The target is an FHA domain-containing protein from Teratosphaeriaceae.

Target sequence: MEDLPWPSQPVPEPVKKLILRFYTSIDSHGPHASYKLASKVFTTDGELIINKRSWSGSESICQWRAGGDTVIMRSHTIEEIFVCGDGGSNIFMSGTLRLGSEVGLIAESPFSAKCLVDDTSSPTPRVRKWQIWMSLANFTLQDYTPFFDLGILRPPVSKMSDGVLDTIGGR

Starting minibinder sequence: SVEAVKFQLDILFHYFPDEAFEVAMLSAKIARERGEDEIAKVLEDKIEEKKDDPENQEFLKKAVKKVA

Predicted starting complex, target first:
């Protein structure tokens, strides 16, 4: 996490630390992480957007983060960062999100994110808007089994002439 | 497995609340049709749990309309 793949373009160190703080807060557990994300990373009227759903303001963002407490682990791996705007105010990222359960199940999805940063020349910049794109269809579970592949409920793949055919979900 | 379905439901309702009821309700119907009664019960129980949350009422309304 601490070695994010920043491009060669100059980005103020406080902005780099802010982006890192977003990921460390969203990936951590408990009410302190929810508070930090909502109140220390975002502006007071900041906006978190996932696909077409938004949470605006500190209370709403905090409640969204807290509502994920049924997920034991969150881990973002950032694979690319692209920067534009004055002082790195507009940052695009792509990577992989992994979610883990208490019993060791792992779900995984690619994600893209766009971040708009206020006050990039300040020692204390804040996130105005953080937008995330993910698709339910791209999640996989347990060794890349499609996530919400209604395959717990889909017809068996026995129509395919593969030796894996008759082993339907009941392993 | 039941645990995998529960985990998937948690993620669905947290990250995709606008799709969650439709997917869960359709999956429960299919599970019942196939005699997967334990899986169907897990899905139905989660739907009932989330149904009572005031924040979910618009999502539920849309899903009932689509699944009907």
């Amino acid at each position: 996490m601490e070695d994010l793949p920043w491009p060669s373009q100059p980005v103020p160190e406080p902005v780099k630390k802010l982006i890192l703080r977003f990921y460390t807060s969203i990936d951590s557990h408990g009410p302190h992480a929810s508070y930090k994300l909502a109140s220390k990373v975002f502006t007071t009227d900041g906006e978190l957007i996932i696909n077409k759903r938004s949470w605006s303001g500190s209370e709403s963002i905090c409640q969204w983060r807290a509502g994920g407490d049924t997920v034991i682990m969150r881990s973002h791996t950032i694979e690319e960062i692209f920067v534009c705007g004055d002082g790195g105010s507009n940052i695009f990222m792509s990577g992989t999100l992994r979610l883990g359960s208490e019993v060791g199940l792992i779900a995984e999805s690619p994600f893209s994110a766009k971040c708009l940063v206020d006050d990039t020349s300040s020692p204390t910049p804040r996130v105005r808007k953080w937008q995330i794109w993910m698709s339910l269809a791209n999640f996989t579970l347990q060794d890349y089994t499609p996530f919400f592949d209604l395959g717990i409920l889909r017809p068996p793949v026995s129509k395919m002439s593969d030796g894996v055919l008759d082993t339907i979900g009941g392993r | 497995s039941v645990e995998a379905v529960k985990f998937q439901l948690d993620i669905l309702f947290h990250y995709f609340p606008d799709e969650a009821f439709e997917v869960a309700m359709l999956s429960a119907k299919i599970a019942r049709e196939r005699g997967e009664d334990e899986i169907a019960k897990v899905l139905e129980d989660k739907i009932e749990e989330k149904k009572d949350d005031p924040e979910n009422q618009e999502f539920l309304k849309k899903a009932v309309k689509k699944v009907a």

All structures and binding outcomes here are computed predictions, not experimental measurements.

## Step 1: Phe7→Tyr/Gln8→Leu

With Phe7→Tyr/Gln8→Leu, predicted binding deteriorates relative to the template (the best design so far, here the starting one). In the binder's first helix, Phe7 lies against target Leu99, Ile106, Leu141 and their neighbours. Tyrosine hydrogen-bonds to the target backbone, but leaves Ile106 and Leu141 as the binder shifts. Leu8 keeps glutamine's partners, so the added hydroxyl is the likelier culprit.

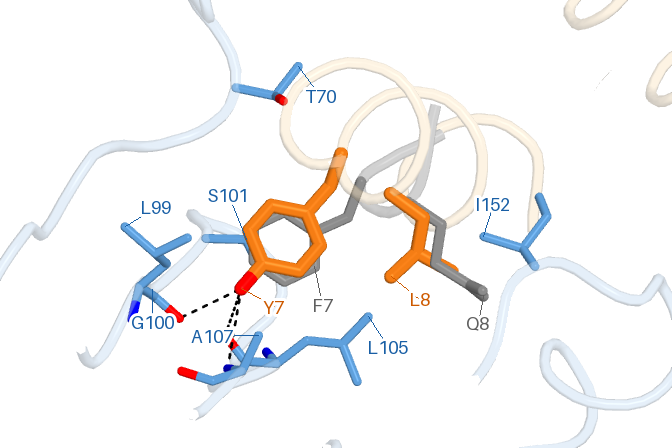
Phe7→Tyr/Gln8→Leu near target Leu99, Leu105 and Ala107, with old side chains gray, new ones orange and target residues blue. Here and below, any dashes link polar atoms that lie close in one sampled model; the discussion ignores those that don't recur across predictions.

## Step 2: Phe7→Tyr/Arg34→Glu

Phe7→Tyr/Arg34→Glu likely makes a looser binder than the template. Tyr7 again gives up target Ile106 and Leu141, while position 34 in helix 2 has no lasting contact either way. A new salt bridge from binder Glu55 to target Arg53 apparently cannot compensate.

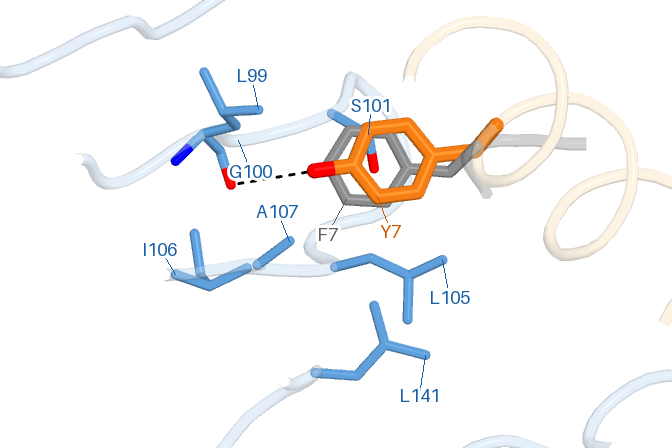
Phe7→Tyr among target Leu99, Ile106 and Leu141.

## Step 3: Leu12→Phe/His14→Lys

Modeling suggests that Leu12→Phe/His14→Lys, both in helix 1, costs affinity. Phe12 simply takes over leucine's contact with target Leu136. Lys14 keeps histidine's backbone hydrogen bond to target Trp64 but brings a positive charge near target Arg74, so repulsion may contribute.

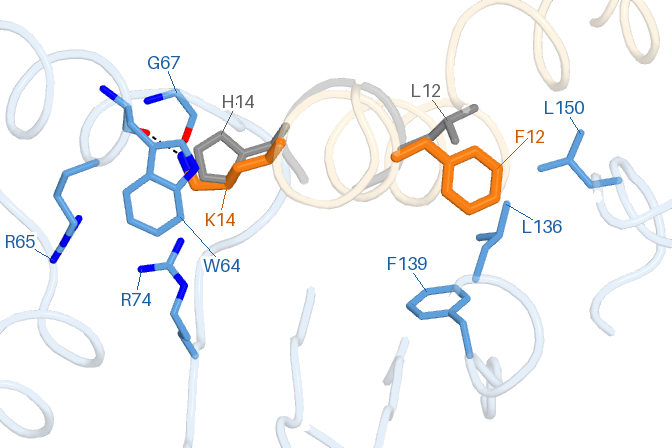
Leu12→Phe/His14→Lys with target Trp64, Arg74 and Leu136.

## Step 4: Tyr15→Arg/Ser27→Ala

According to the prediction, Tyr15→Arg/Ser27→Ala binds far worse than the template. Binder Tyr15 sits against target Trp64, Leu97, Leu99 and Met134, whereas Ser27 only grazes the target. The variant cannot be placed reliably, but forcing a charge into that hydrophobic patch is a plausible cause.

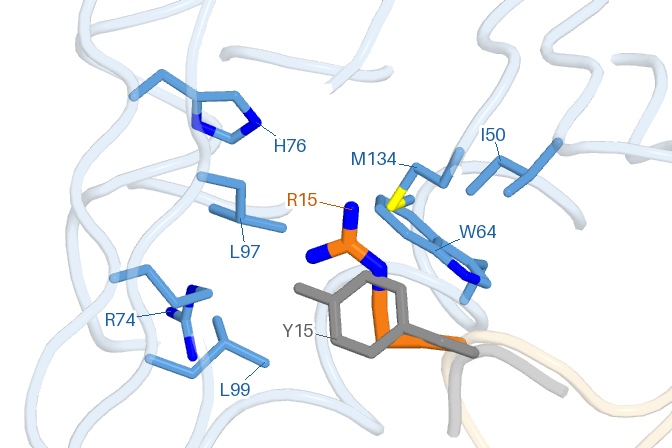
Tyr15→Arg with target Trp64, Leu97, Leu99 and Met134.

## Step 5: Ile30→Trp/Arg34→Ala

The short version for Ile30→Trp/Arg34→Ala: likely no real change, so the template stays. Position 30 in helix 2 trades target Leu153 for Pro155, perhaps an even exchange of nonpolar contacts. Neither Arg34 nor Ala34 holds on to the target.

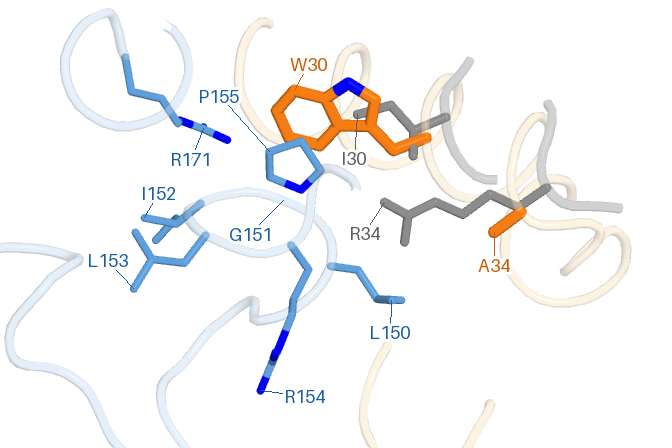
Ile30→Trp/Arg34→Ala beside target Leu153, Arg154 and Pro155.

## Step 6: Phe7→Tyr/Pro17→Lys

The modeled complex suggests that Phe7→Tyr/Pro17→Lys loosens binding greatly. Tyr7 loses target Leu99 and Leu141, and binder His14 loses its hydrogen bond to target Trp64. In the loop after helix 1, Lys17 replaces a rigid proline and puts a positive charge beside target Arg53, which may compound the damage.

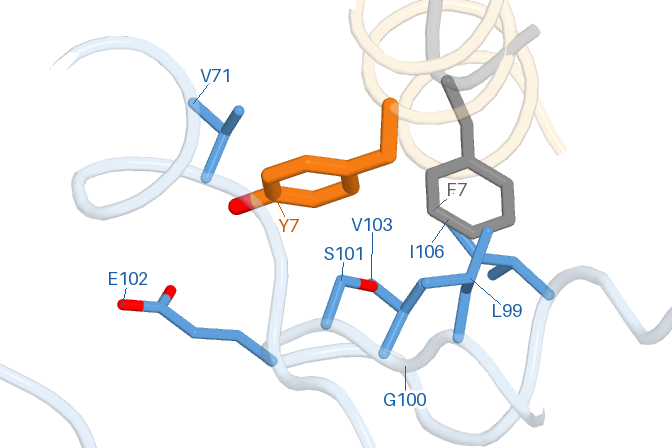
Phe7→Tyr near target Val71, Ser101, Val103 and Ile106.

## Step 7: Ile30→Thr/Phe59→Asp

For Ile30→Thr/Phe59→Asp, predicted binding improves, and this variant becomes the template. Phe59 in helix 4 leans on target Arg53, whereas aspartate forms a salt bridge with it. Thr30 gives up isoleucine's contact with target Leu153. The charge pair is the natural explanation, though neither substitution is tested alone.

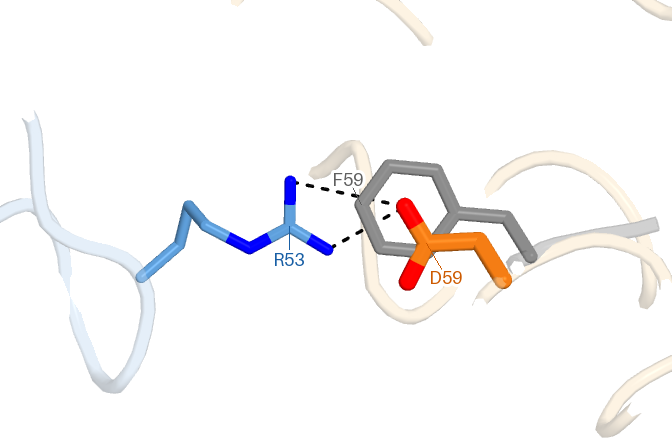
Phe59→Asp beside target Arg53.

## Step 8: Asp18→Lys/Leu26→Phe

Asp18→Lys/Leu26→Phe likely gives a looser binder than the new template. Both positions gain contacts: Lys18 in the loop meets target Lys52 and Arg53, and Phe26 in helix 2 meets target Arg154. Reversing a negative charge beside basic residues may outweigh the extra packing.

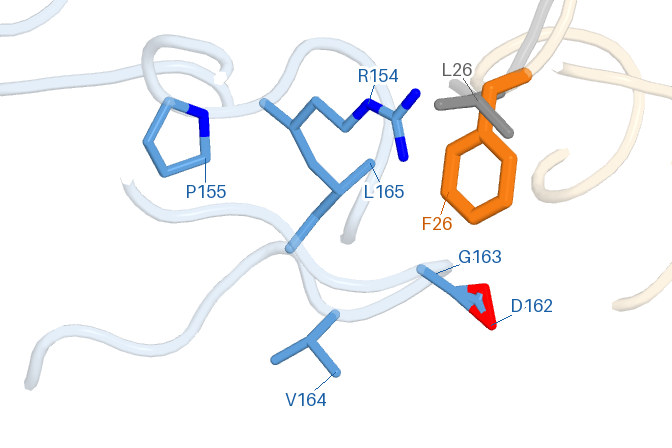
Leu26→Phe near target Arg154 and Pro155.

## Step 9: Asp10→Leu/Glu55→Gln

Modeling suggests that the binder retains its affinity with Asp10→Leu/Glu55→Gln, and the pair is not adopted. Leu10 drops aspartate's hydrogen bonds to target Asp69 and Thr70, while position 55 still only brushes target Gln63. Those bonds may be worth little, or new helix 1 contacts with target Phe147 may offset them.

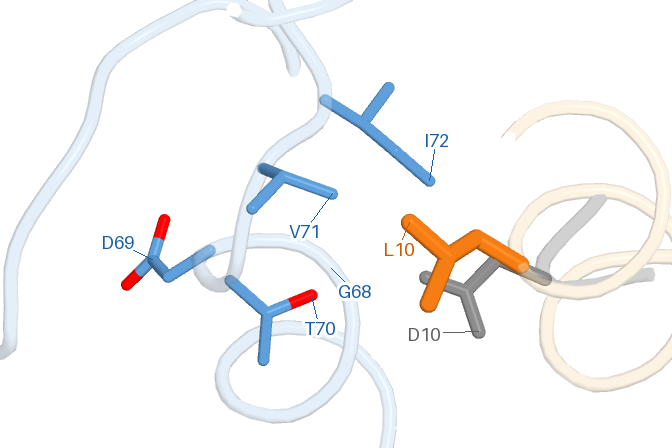
Asp10→Leu beside target Asp69 and Thr70.

## Step 10: Ser1→Leu/Glu55→Tyr

The prediction has Ser1→Leu/Glu55→Tyr binding far worse than the template. The binder's N-terminal residue hardly reaches the target in either form, and Tyr55 in helix 4 settles more closely against target Gln63. These contacts do not explain so large a loss.

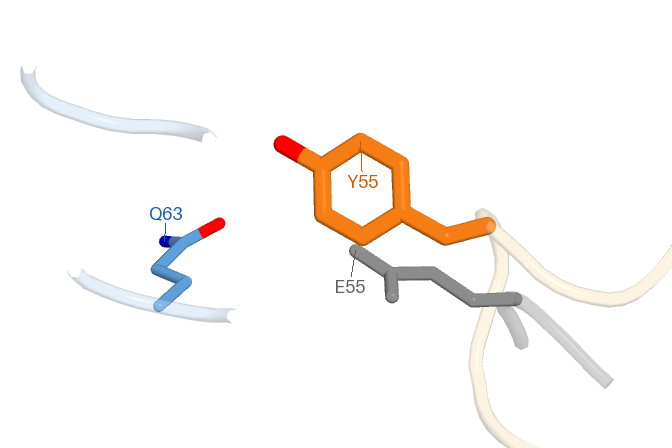
Glu55→Tyr beside target Gln63.

## Step 11: Lys6→Arg/Leu43→Ile

In short, Lys6→Arg/Leu43→Ile likely changes little, and the template stands. Both substitutions are conservative and peripheral. Arg6 skims target Thr70 as lysine does, and Ile43 in helix 3 only just reaches target Leu150 and Ile152.

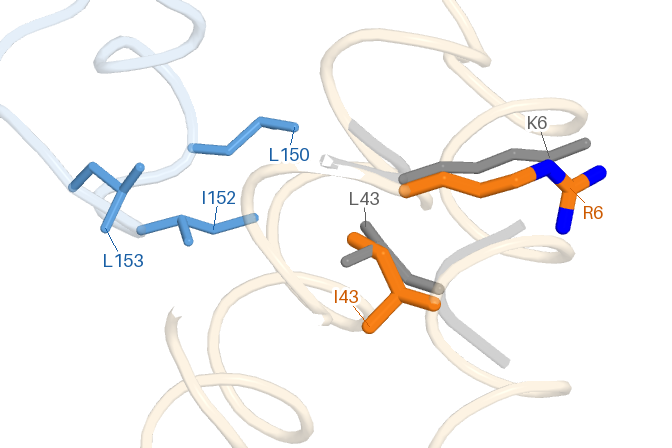
Lys6→Arg/Leu43→Ile with target Leu150, Ile152 and Leu153.

## Step 12: Phe7→Met/Tyr15→Leu

In the modeled complex, Phe7→Met/Tyr15→Leu loosens binding. Met7 keeps only target Ser101 and Ile106, and Leu15 loses target Trp64, Leu97 and Leu99. Both replacements are hydrophobic, which suggests that ring size and shape matter at one or both sites.

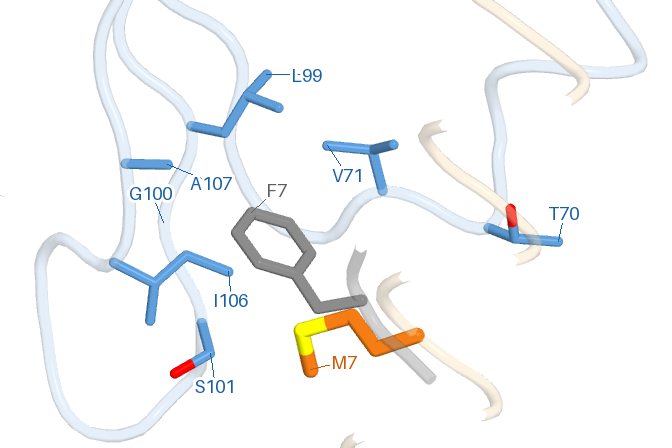
Phe7→Met among target Leu99, Ser101 and Ile106.

## Step 13: Phe7→Thr/Glu36→Val

With Phe7→Thr/Glu36→Val, computed binding deteriorates. Thr7 scarcely reaches target Ile106, and binder Asp10 loses its hydrogen bonds to target Thr70. Loop position 36 has no stable contact either way, so the probable cause is that threonine is too small for the pocket.

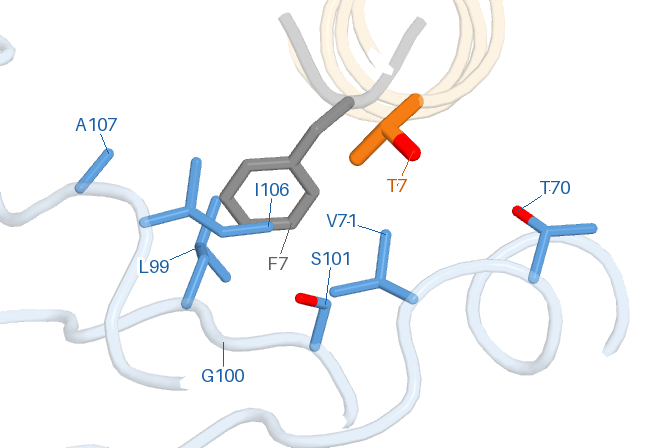
Phe7→Thr near target Thr70, Leu99 and Ile106.

## Step 14: Gln8→Met/Glu19→Gln

Gln8→Met/Glu19→Gln likely makes a tighter binder, and both substitutions enter the template. Gln8 touches target Leu141 and Leu153; methionine keeps these and adds Phe147, Leu150 and Ile152. A flexible nonpolar chain seems well suited to this greasy patch. Gln19 stays marginal in its loop, but nearby binder Glu22 now meets target Pro156, so the credit may be shared.

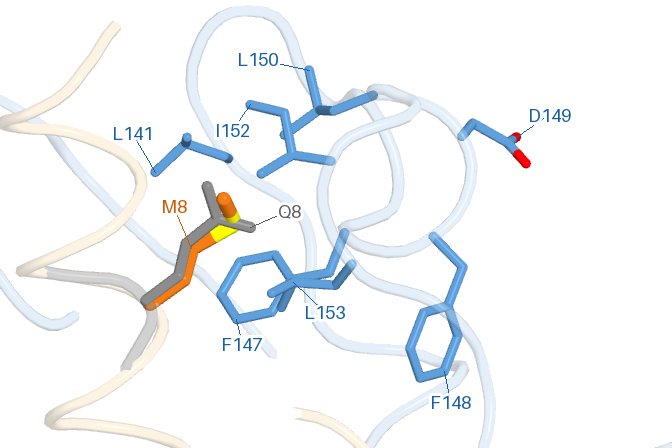
Gln8→Met among target Leu141, Phe147, Leu150, Ile152 and Leu153.

## Step 15: Phe7→Leu/Leu26→Lys

Modeling suggests that the binder loses affinity with Phe7→Leu/Leu26→Lys. Leu7 retains only target Ser101 and Leu105, and binder Met8 slips off target Phe147 and Leu150. In this template Leu26 rests on target Arg154, a contact that lysine loses, possibly through charge repulsion.

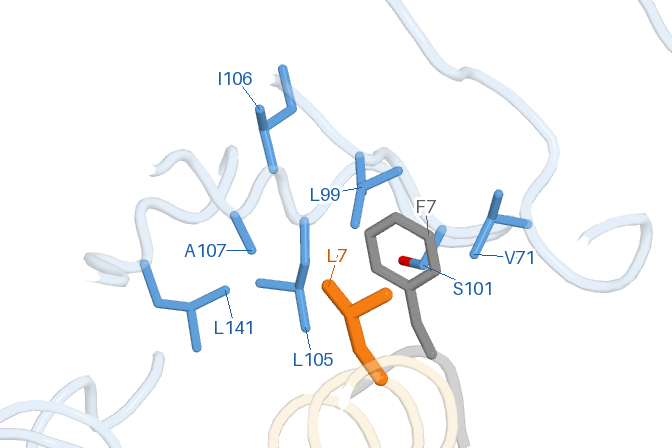
Phe7→Leu near target Leu99, Ser101 and Leu105.

## Step 16: Phe7→Leu/Asp10→Phe

According to the prediction, Phe7→Leu/Asp10→Phe binds about as well as the template, which is kept. Leu7 again covers less of the pocket. However, Phe10, one helical turn along, trades aspartate's hydrogen bonds for packing on target Val71 and Leu99, both former partners of Phe7. The new ring may be standing in for the old one.

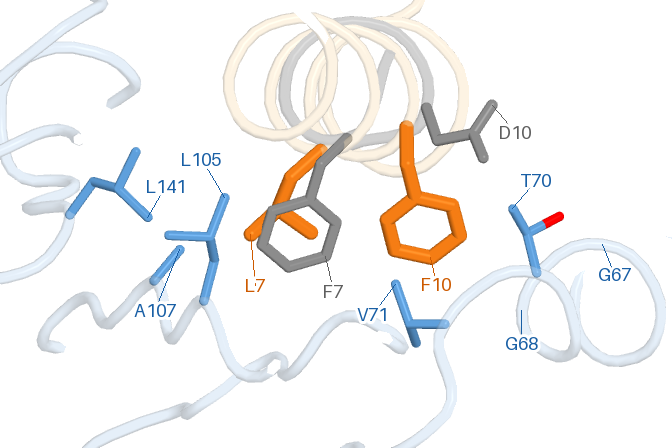
Phe7→Leu/Asp10→Phe with target Thr70, Val71, Leu105 and Ala107.

## Step 17: Ser27→Trp/Ile39→Phe

The short version for Ser27→Trp/Ile39→Phe: likely worse binding. Ser27 in helix 2 fits against target Leu153 and hydrogen-bonds to the backbone of Arg154, while tryptophan makes only glancing contacts. Phe39 in helix 3 reaches Leu153 instead, but binder Val5 and Met8 lose target Ile152. The added bulk may disturb this stretch of the target.

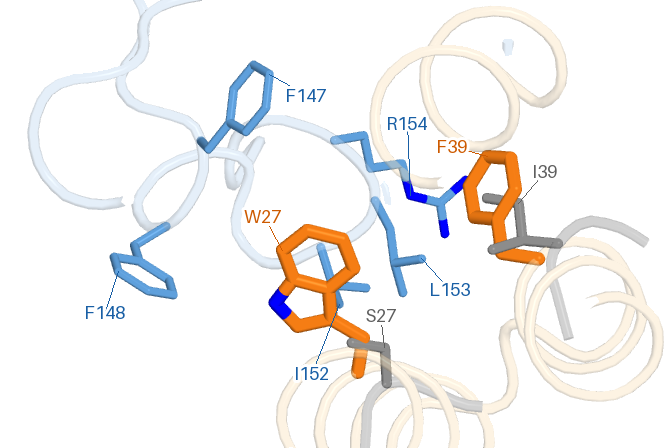
Ser27→Trp/Ile39→Phe near target Ile152, Leu153 and Arg154.

## What this target wants

The best predicted design carries Gln8→Met/Glu19→Gln/Ile30→Thr/Phe59→Asp: SVEAVKFMLDILFHYFPDQAFEVAMLSAKTARERGEDEIAKVLEDKIEEKKDDPENQEDLKKAVKKVA

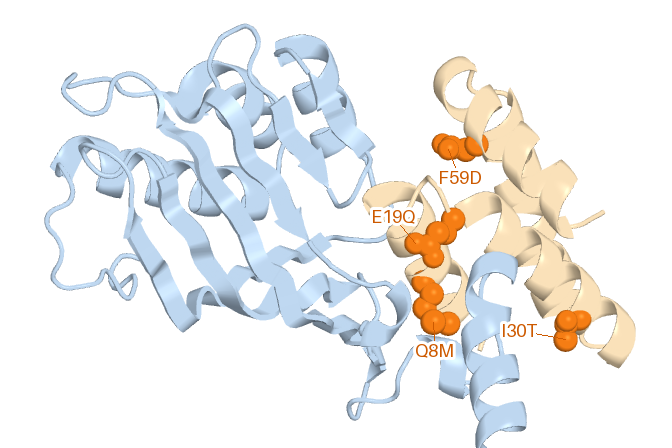
The final complex, with the target pale blue, the binder pale orange and the substituted side chains as orange spheres.

The predictions favor a largely hydrophobic face on binder helix 1. Phe7 fills the pocket around target Leu99, Ile106 and Leu141, Met8 covers the patch around target Phe147, and Tyr15 sits against target Trp64 and Met134. Binder Ile11, Leu12, His14 and Phe16 complete that face. Around it, the predictions favor an acidic residue at position 59 facing target Arg53, and a small hydrogen-bonding residue at 27. Position 10 appears to tolerate nonpolar side chains.

Because the substitutions come in pairs, these preferences are inferences. On that footing, the predictions argue against positive charges near target Arg53, Arg74 and Arg154, a charged or smaller residue at binder position 15, and added bulk at 27 and 39 together. At position 7 they disfavor tyrosine, and also smaller side chains unless a neighbouring ring covers the vacated surface.